Biochemist: How does the starting minibinder sit on its target, the nucleoid-associated protein KBF38_09305?

Target: MQPDINQMMRSVQKAQQELLKAQDELAKATVEGSAGGGAVKVVCAGNFQFQAIKIQAEAVDVNDMGMLEDLILTAINDATKKAQEMGEKKMANSMKGVSLPPGLGF

Starting design: MSARRRRRRRRAEEIARRLETFLIELMNEFRPFPESEEDRRRALSLFERARKIEDRAVKRVVFRLLPFFARRMEERERRRRR

In silico complex, binder last:
Amino acid sequence: MQPDINQMMRSVQKAQQELLKAQDELAKATVEGSAGGGAVKVVCAGNFQFQAIKIQAEAVDVNDMGMLEDLILTAINDATKKAQEMGEKKMANSMKGVSLPPGLGF
Amino acid sequence: MSARRRRRRRRAEEIARRLETFLIELMNEFRPFPESEEDRRRALSLFERARKIEDRAVKRVVFRLLPFFARRMEERERRRRR
């Protein structure tokens, strides 16, 4: 008895559509990373496109630029982590309603 | 607020605004992206623009951060060749 290949292909196509839709939504969604209680803020989209960085003047001390450097890196890493977490959560929610045939689940 | 404190605040804001402008380009040039000659050329152009920064405080921060972003390019190049 052979499985229904047409049914399998429709299931794969539906899963592809949901994946592309989730990826498109992620590219439009943003998160904000921060450091120093908001002294540096970084806005990042779900596709890891950085959209903005805001640096408060209070974070800048010309006699100690090393602190600002650390704050910038911390805020970038925070935004990247949040973007990754958003993408994982979005993809997990999208997969809850998706049924993949055996042997086709990557 | 004294004149000296106001001048320091204006200088800090100038540094912040110049950094915001340059860093958004730096962050996006070194994010994961296709391994194309055009992308590599853009990254090298950004390096040359960083060398031409006149503001010493801005230049210092940019060059301090460059190694952290350049590591991402080295990892991609190694993976491509291996």

Structural biologist: All structures and outcomes here are computed, not measured. The binder's first helix follows a target strand and its flanking residues, from Q49 to V60, mixing nonpolar packing with hydrogen bonds to the backbone. Its third helix rests against a target helix, where binder R60 and R64 form salt bridges with target E69.

Biochemist: What does I24L, in the first helix, do?

Structural biologist: The modelled interface improves, and this mutant becomes the working design. Leucine touches target F50, Q51 and A52 just as isoleucine does, so the contacts don't explain the gain. Leucine's greater preference for helices may contribute.

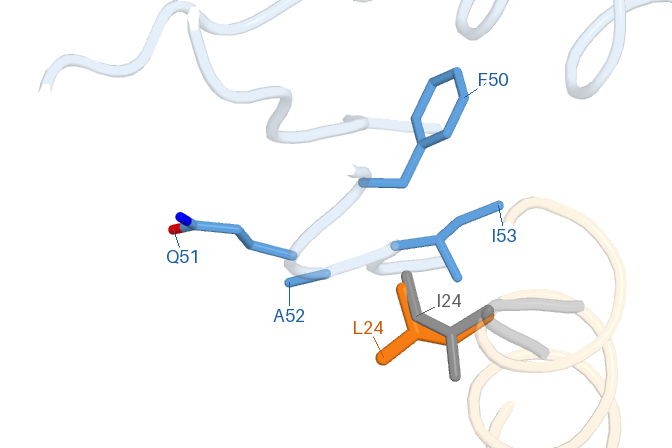
I24L beside target F50, Q51, A52 and I53, with the old side chain gray, the new one orange and target residues blue. Dashes in these pictures mark polar contacts in a single prediction; the text follows the consensus of the predictions, so the two can differ.

Biochemist: And E20A, one turn earlier?

Structural biologist: It is predicted to be severely damaging. Glutamate lies along target I53, K54 and I55 and hydrogen-bonds to the I55 backbone, whereas alanine reaches only I53. Binder R17 also loses its bond to that backbone, and binder N28 its bond to target Q49, suggesting that E20 steadies a wider network.

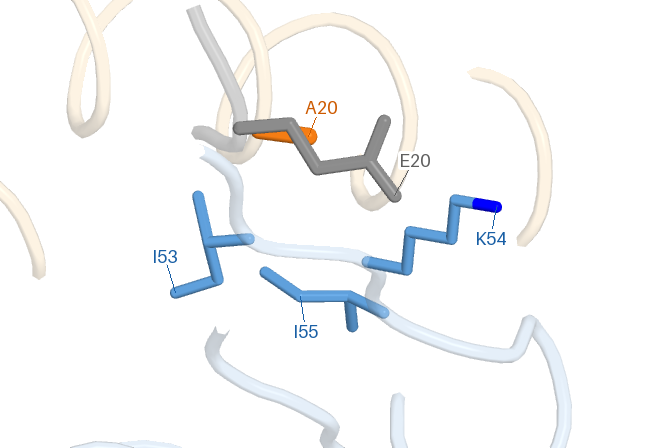
E20A with target I53, K54 and I55.

Biochemist: How does L65D fare in the third helix?

Structural biologist: That substitution is computed to be unfavorable. Leucine nestles against target I72 and L73, which aspartate only grazes, and binder R64 stops packing against target E69. A short, charged side chain probably suits this greasy patch poorly.

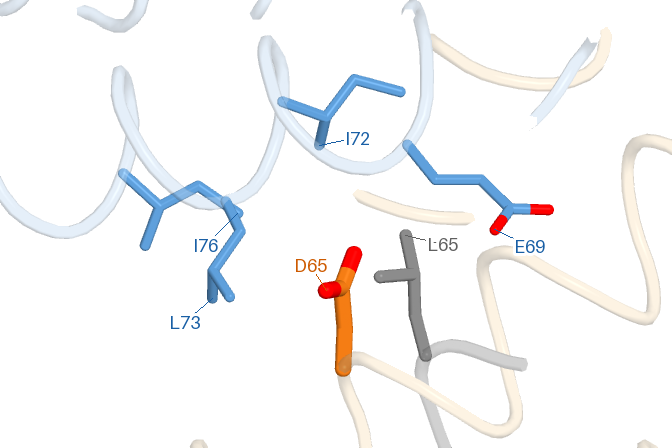
L65D with target E69, I72, L73 and I76.

Biochemist: What about R11G, I15K and R64K together?

Structural biologist: The modelled interface deteriorates. Glycine gives up a faint contact with target V62, although binder K15 reaches target V60 and V62, and binder K64 still meets target E69. Glycine may loosen the first helix, or the valines may disfavor a charged neighbor, but the effects can't be separated.

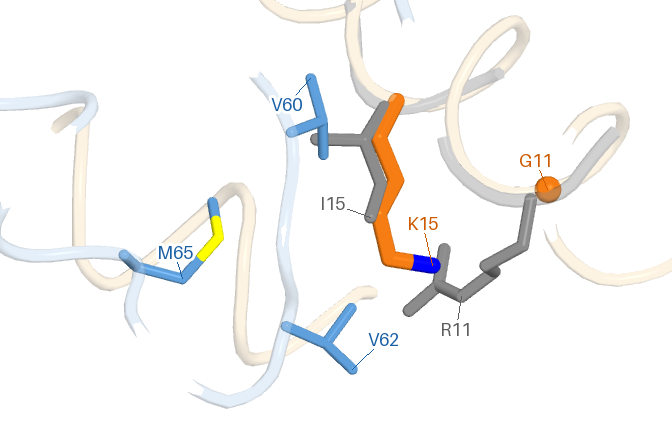
I15K and R11G near target V60, V62 and M65.

Biochemist: Suppose the first helix takes R17E, E20L and L24S.

Structural biologist: The combination is computed to be unfavorable, and the binder shifts. Its positions 17 and 20 both lose their hydrogen bonds to target I55. Binder L20 moves onto target F50 through I53, largely where L24 sits in the working design, while the small serine hardly reaches F50. The salt bridge from binder R9 to target E58 also breaks. Those backbone bonds may help hold the helix in register.

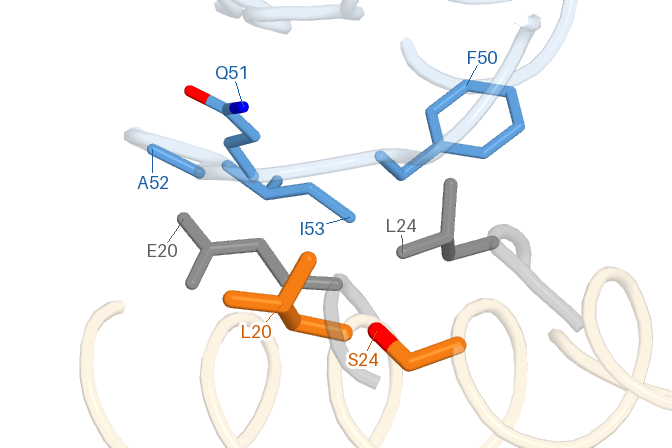
E20L and L24S with target F50, Q51, A52 and I53, the old binder laid onto the new pose.

Biochemist: What happens with R72Q, in the third helix?

Structural biologist: It is predicted to be tolerated, with essentially no change, and the working design stays as it is. Arginine only brushes target N77 and glutamine finds no lasting partner, so there seems little to lose.

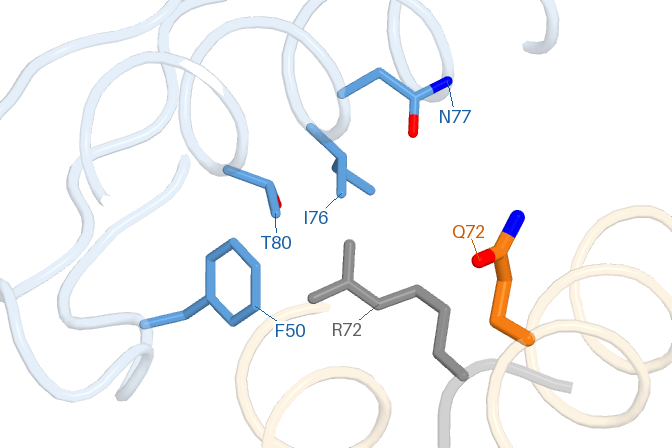
R72Q near target F50, I76, N77 and T80.

Biochemist: And the mutant with E20V, L23I and P34E?

Structural biologist: The modelled interface deteriorates sharply. Valine touches target I53 and I55, but the backbone hydrogen bonds from binder positions 20 and 17 disappear. Binder I23 keeps target I72 and loses I53, while loop position 34 has no stable contact either way. Two beta-branched residues might also strain the helix, though no single substitution can be blamed.

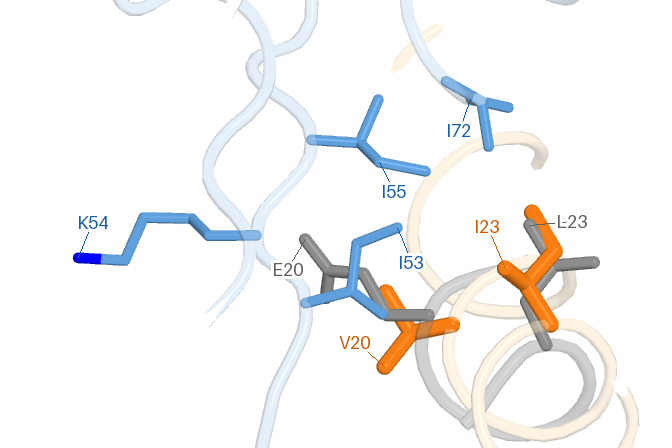
E20V and L23I with target I53, K54, I55 and I72.

Biochemist: How about E20R with L23I and F69I?

Structural biologist: This set is predicted to be damaging. Arginine lies against target I53 and I55 without glutamate's backbone bond, and may put unwelcome positive charge near target K54. Binder I23 again misses target I53, and binder position 69 loses its light touch on target I76. New contacts from binder R72 and R76, to target N77 and F48 respectively, apparently don't compensate.

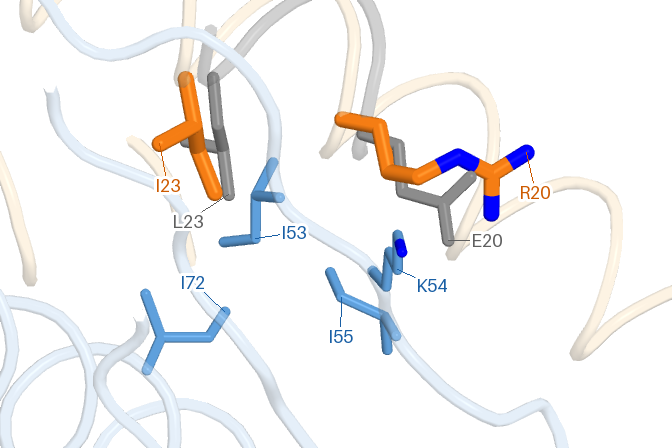
E20R and L23I with target I53, K54, I55 and I72.

Biochemist: What comes of A16M, L24V and L65W?

Structural biologist: They are computed to be highly unfavorable, and the binder can't be placed reliably. In the working design, A16 faces target I55, L24 covers target F50 through A52, and L65 meets target I72 and L73. Methionine and tryptophan could crowd both helices off the surface, but there are no trustworthy new contacts to confirm that.

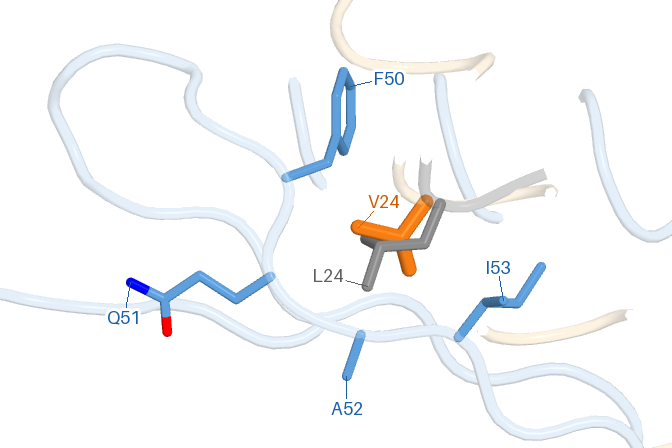
L24V with target F50, Q51, A52 and I53.

Biochemist: And A12G, E20Q and R60Q?

Structural biologist: Here the modelled interface deteriorates greatly. Binder Q20 preserves glutamate's contacts, including the backbone bond, although binder R17 loses its own. Glycine nearly lets go of target A57 and V60, and binder Q60 forfeits the salt bridge to target E69 and most contact with M65. Several losses may add up, so this doesn't show that glutamine alone is harmful at position 20.

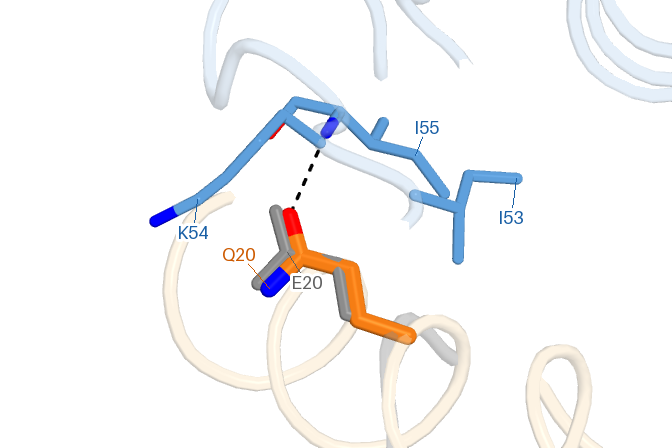
E20Q with target I53, K54 and I55.

Biochemist: What does A12F do by itself?

Structural biologist: It is predicted to be very damaging. Alanine fits against target A57 and V60, while phenylalanine leaves A57 and touches V60 and V62. The ring is probably too large for a spot where the first helix approaches the target closely.

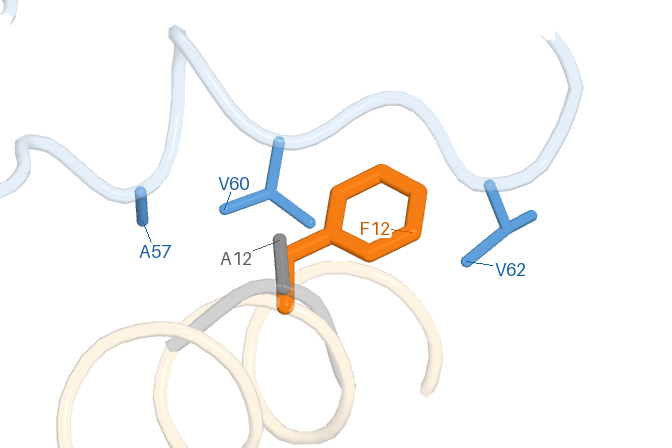
A12F with target A57, V60 and V62.

Biochemist: How do M27V, V61A and R72H turn out?

Structural biologist: Together they are predicted to be advantageous, and all three join L24 in the working design. Histidine settles against target F50 and T80, where arginine only skims N77. Binder V27 keeps target F50 but gives up I53 and I76, and binder A61 still meets target E69. Elsewhere, binder R11, L24 and R76 pick up target V62, I53 and F48, respectively. Smaller side chains may allow closer seating, but the credit belongs to the set.

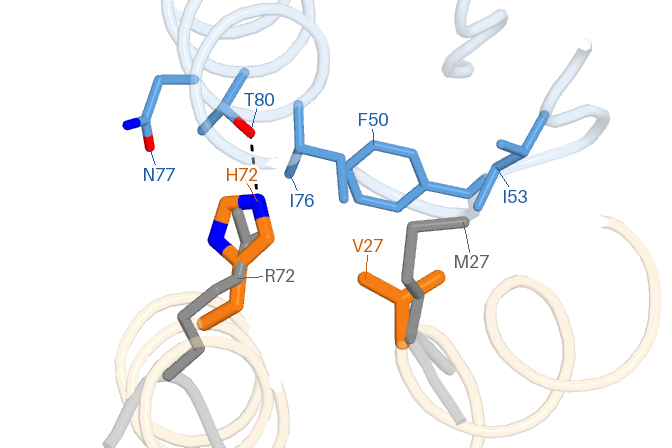
M27V and R72H with target F50, I53, I76, N77 and T80.

Biochemist: What about L23A, in the first helix of that design?

Structural biologist: It is computed to be unfavorable. Leucine reaches across to target I72, whereas alanine manages only a glancing contact with target I53. Trimming this side chain probably leaves a nonpolar gap.

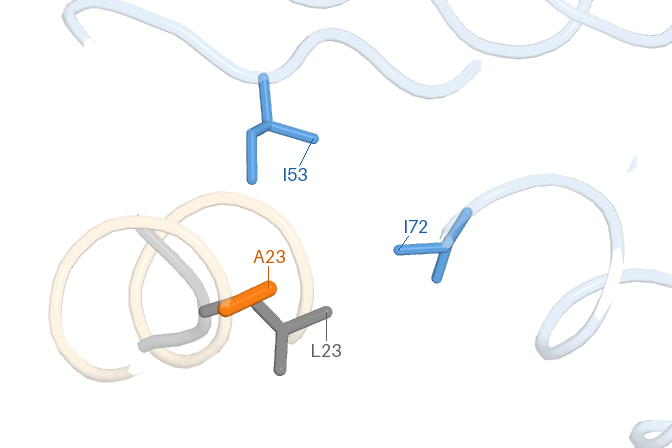
L23A with target I53 and I72.

Biochemist: And E20I, L24Y and N28M?

Structural biologist: The modelled interface deteriorates drastically, leaving no dependable placement. In the working design, E20 and N28 bond to the backbone of target I55 and F50, with L24 packed between them. Removing both polar groups while enlarging the middle residue plausibly spoils the fit along the strand.

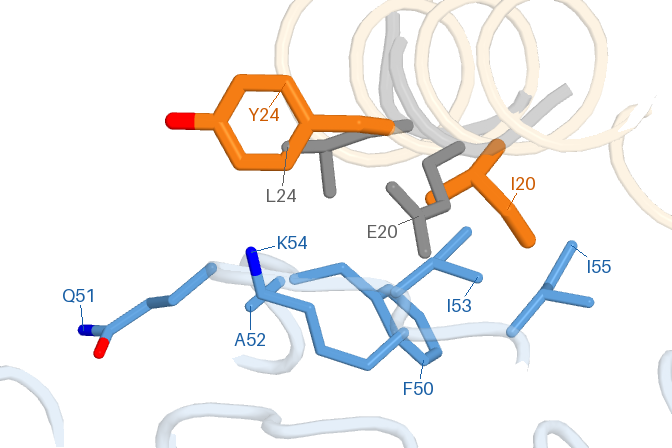
E20I and L24Y with target F50 through I55, the mutant laid onto the earlier design's pose.

Biochemist: What follows from E20D, L23Y and R76E?

Structural biologist: This mutant is predicted to be severely damaging, and its position on the target is also uncertain. Aspartate keeps the charge but may fall short of the target's I55 backbone. Tyrosine may crowd leucine's place at target I72, and binder position 76, which otherwise leans on target F48, reverses its charge. Which matters most is unresolved.

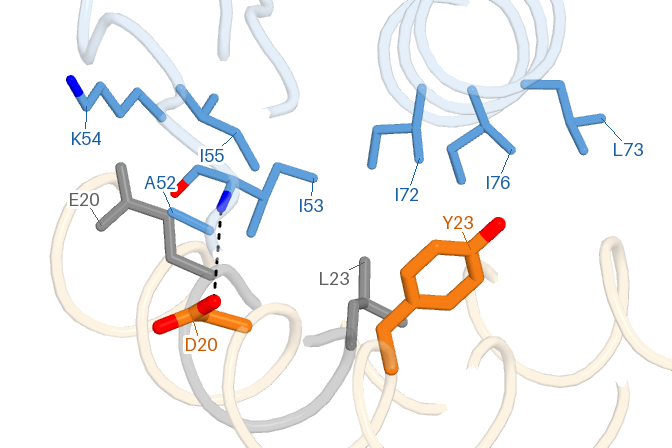
E20D and L23Y with target A52 through I55, I72, L73 and I76.

Biochemist: What is the effect of F68Y, in the third helix?

Structural biologist: It is computed to be favorable and enters the working design. Phenylalanine touches target L73 and N77, while tyrosine keeps only L73, which binder L65 no longer packs against. These contacts don't account for the improvement. The hydroxyl might simply suit a partly exposed site.

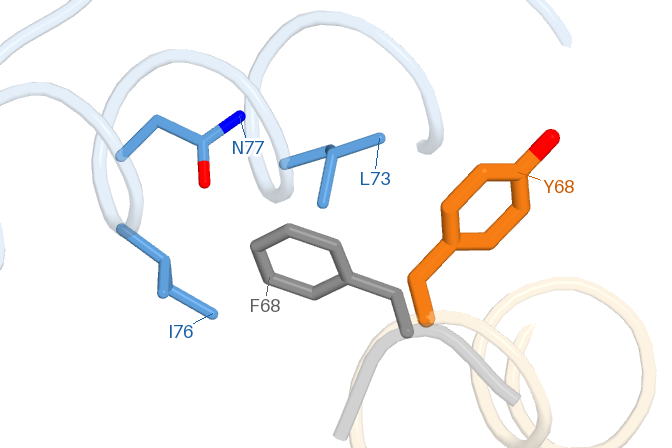
F68Y with target L73, I76 and N77.

Biochemist: Which design is best overall?

Structural biologist: The one carrying I24L, M27V, V61A, F68Y and R72H. Its modelled interface improves greatly on the starting one and is predicted with confidence.

Final design: MSARRRRRRRRAEEIARRLETFLLELVNEFRPFPESEEDRRRALSLFERARKIEDRAVKRAVFRLLPYFARHMEERERRRRR

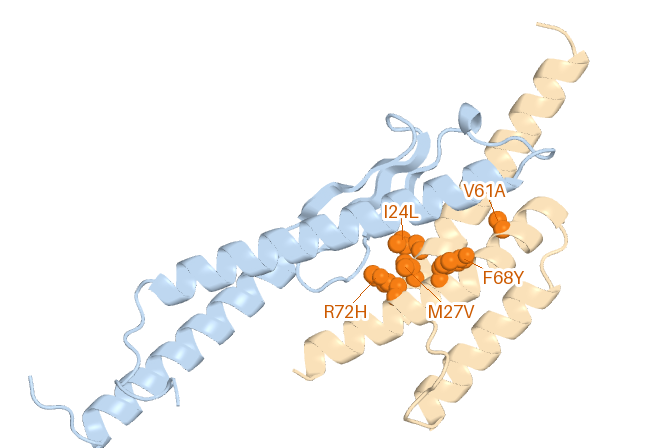
The whole final complex, with the target pale blue, the binder pale orange and side chains that differ from the start as orange spheres.

Biochemist: So what does this target want from a binder?

Structural biologist: The predictions favor a first helix that hydrogen-bonds to the target's backbone, through binder R17 and E20 at target I55 and binder N28 at target F50. Every mutant replacing E20 fares worse, though only alanine is tested alone. Around those bonds, they favor a small alanine at binder position 12 and leucines at 23 and 24, covering target I72 and F50 through I53.

On the third helix, they favor nonpolar L65 against target I72, Y68 against target L73, and positively charged R60 beside target E69, though R60 is never changed alone. Binder H72, against target F50 and T80, is favored in company with V27 and A61. They argue against a bulky ring at binder position 12, trimming 23 to alanine, putting an acid at 65, or giving up the hydrogen bonds along the target's strand.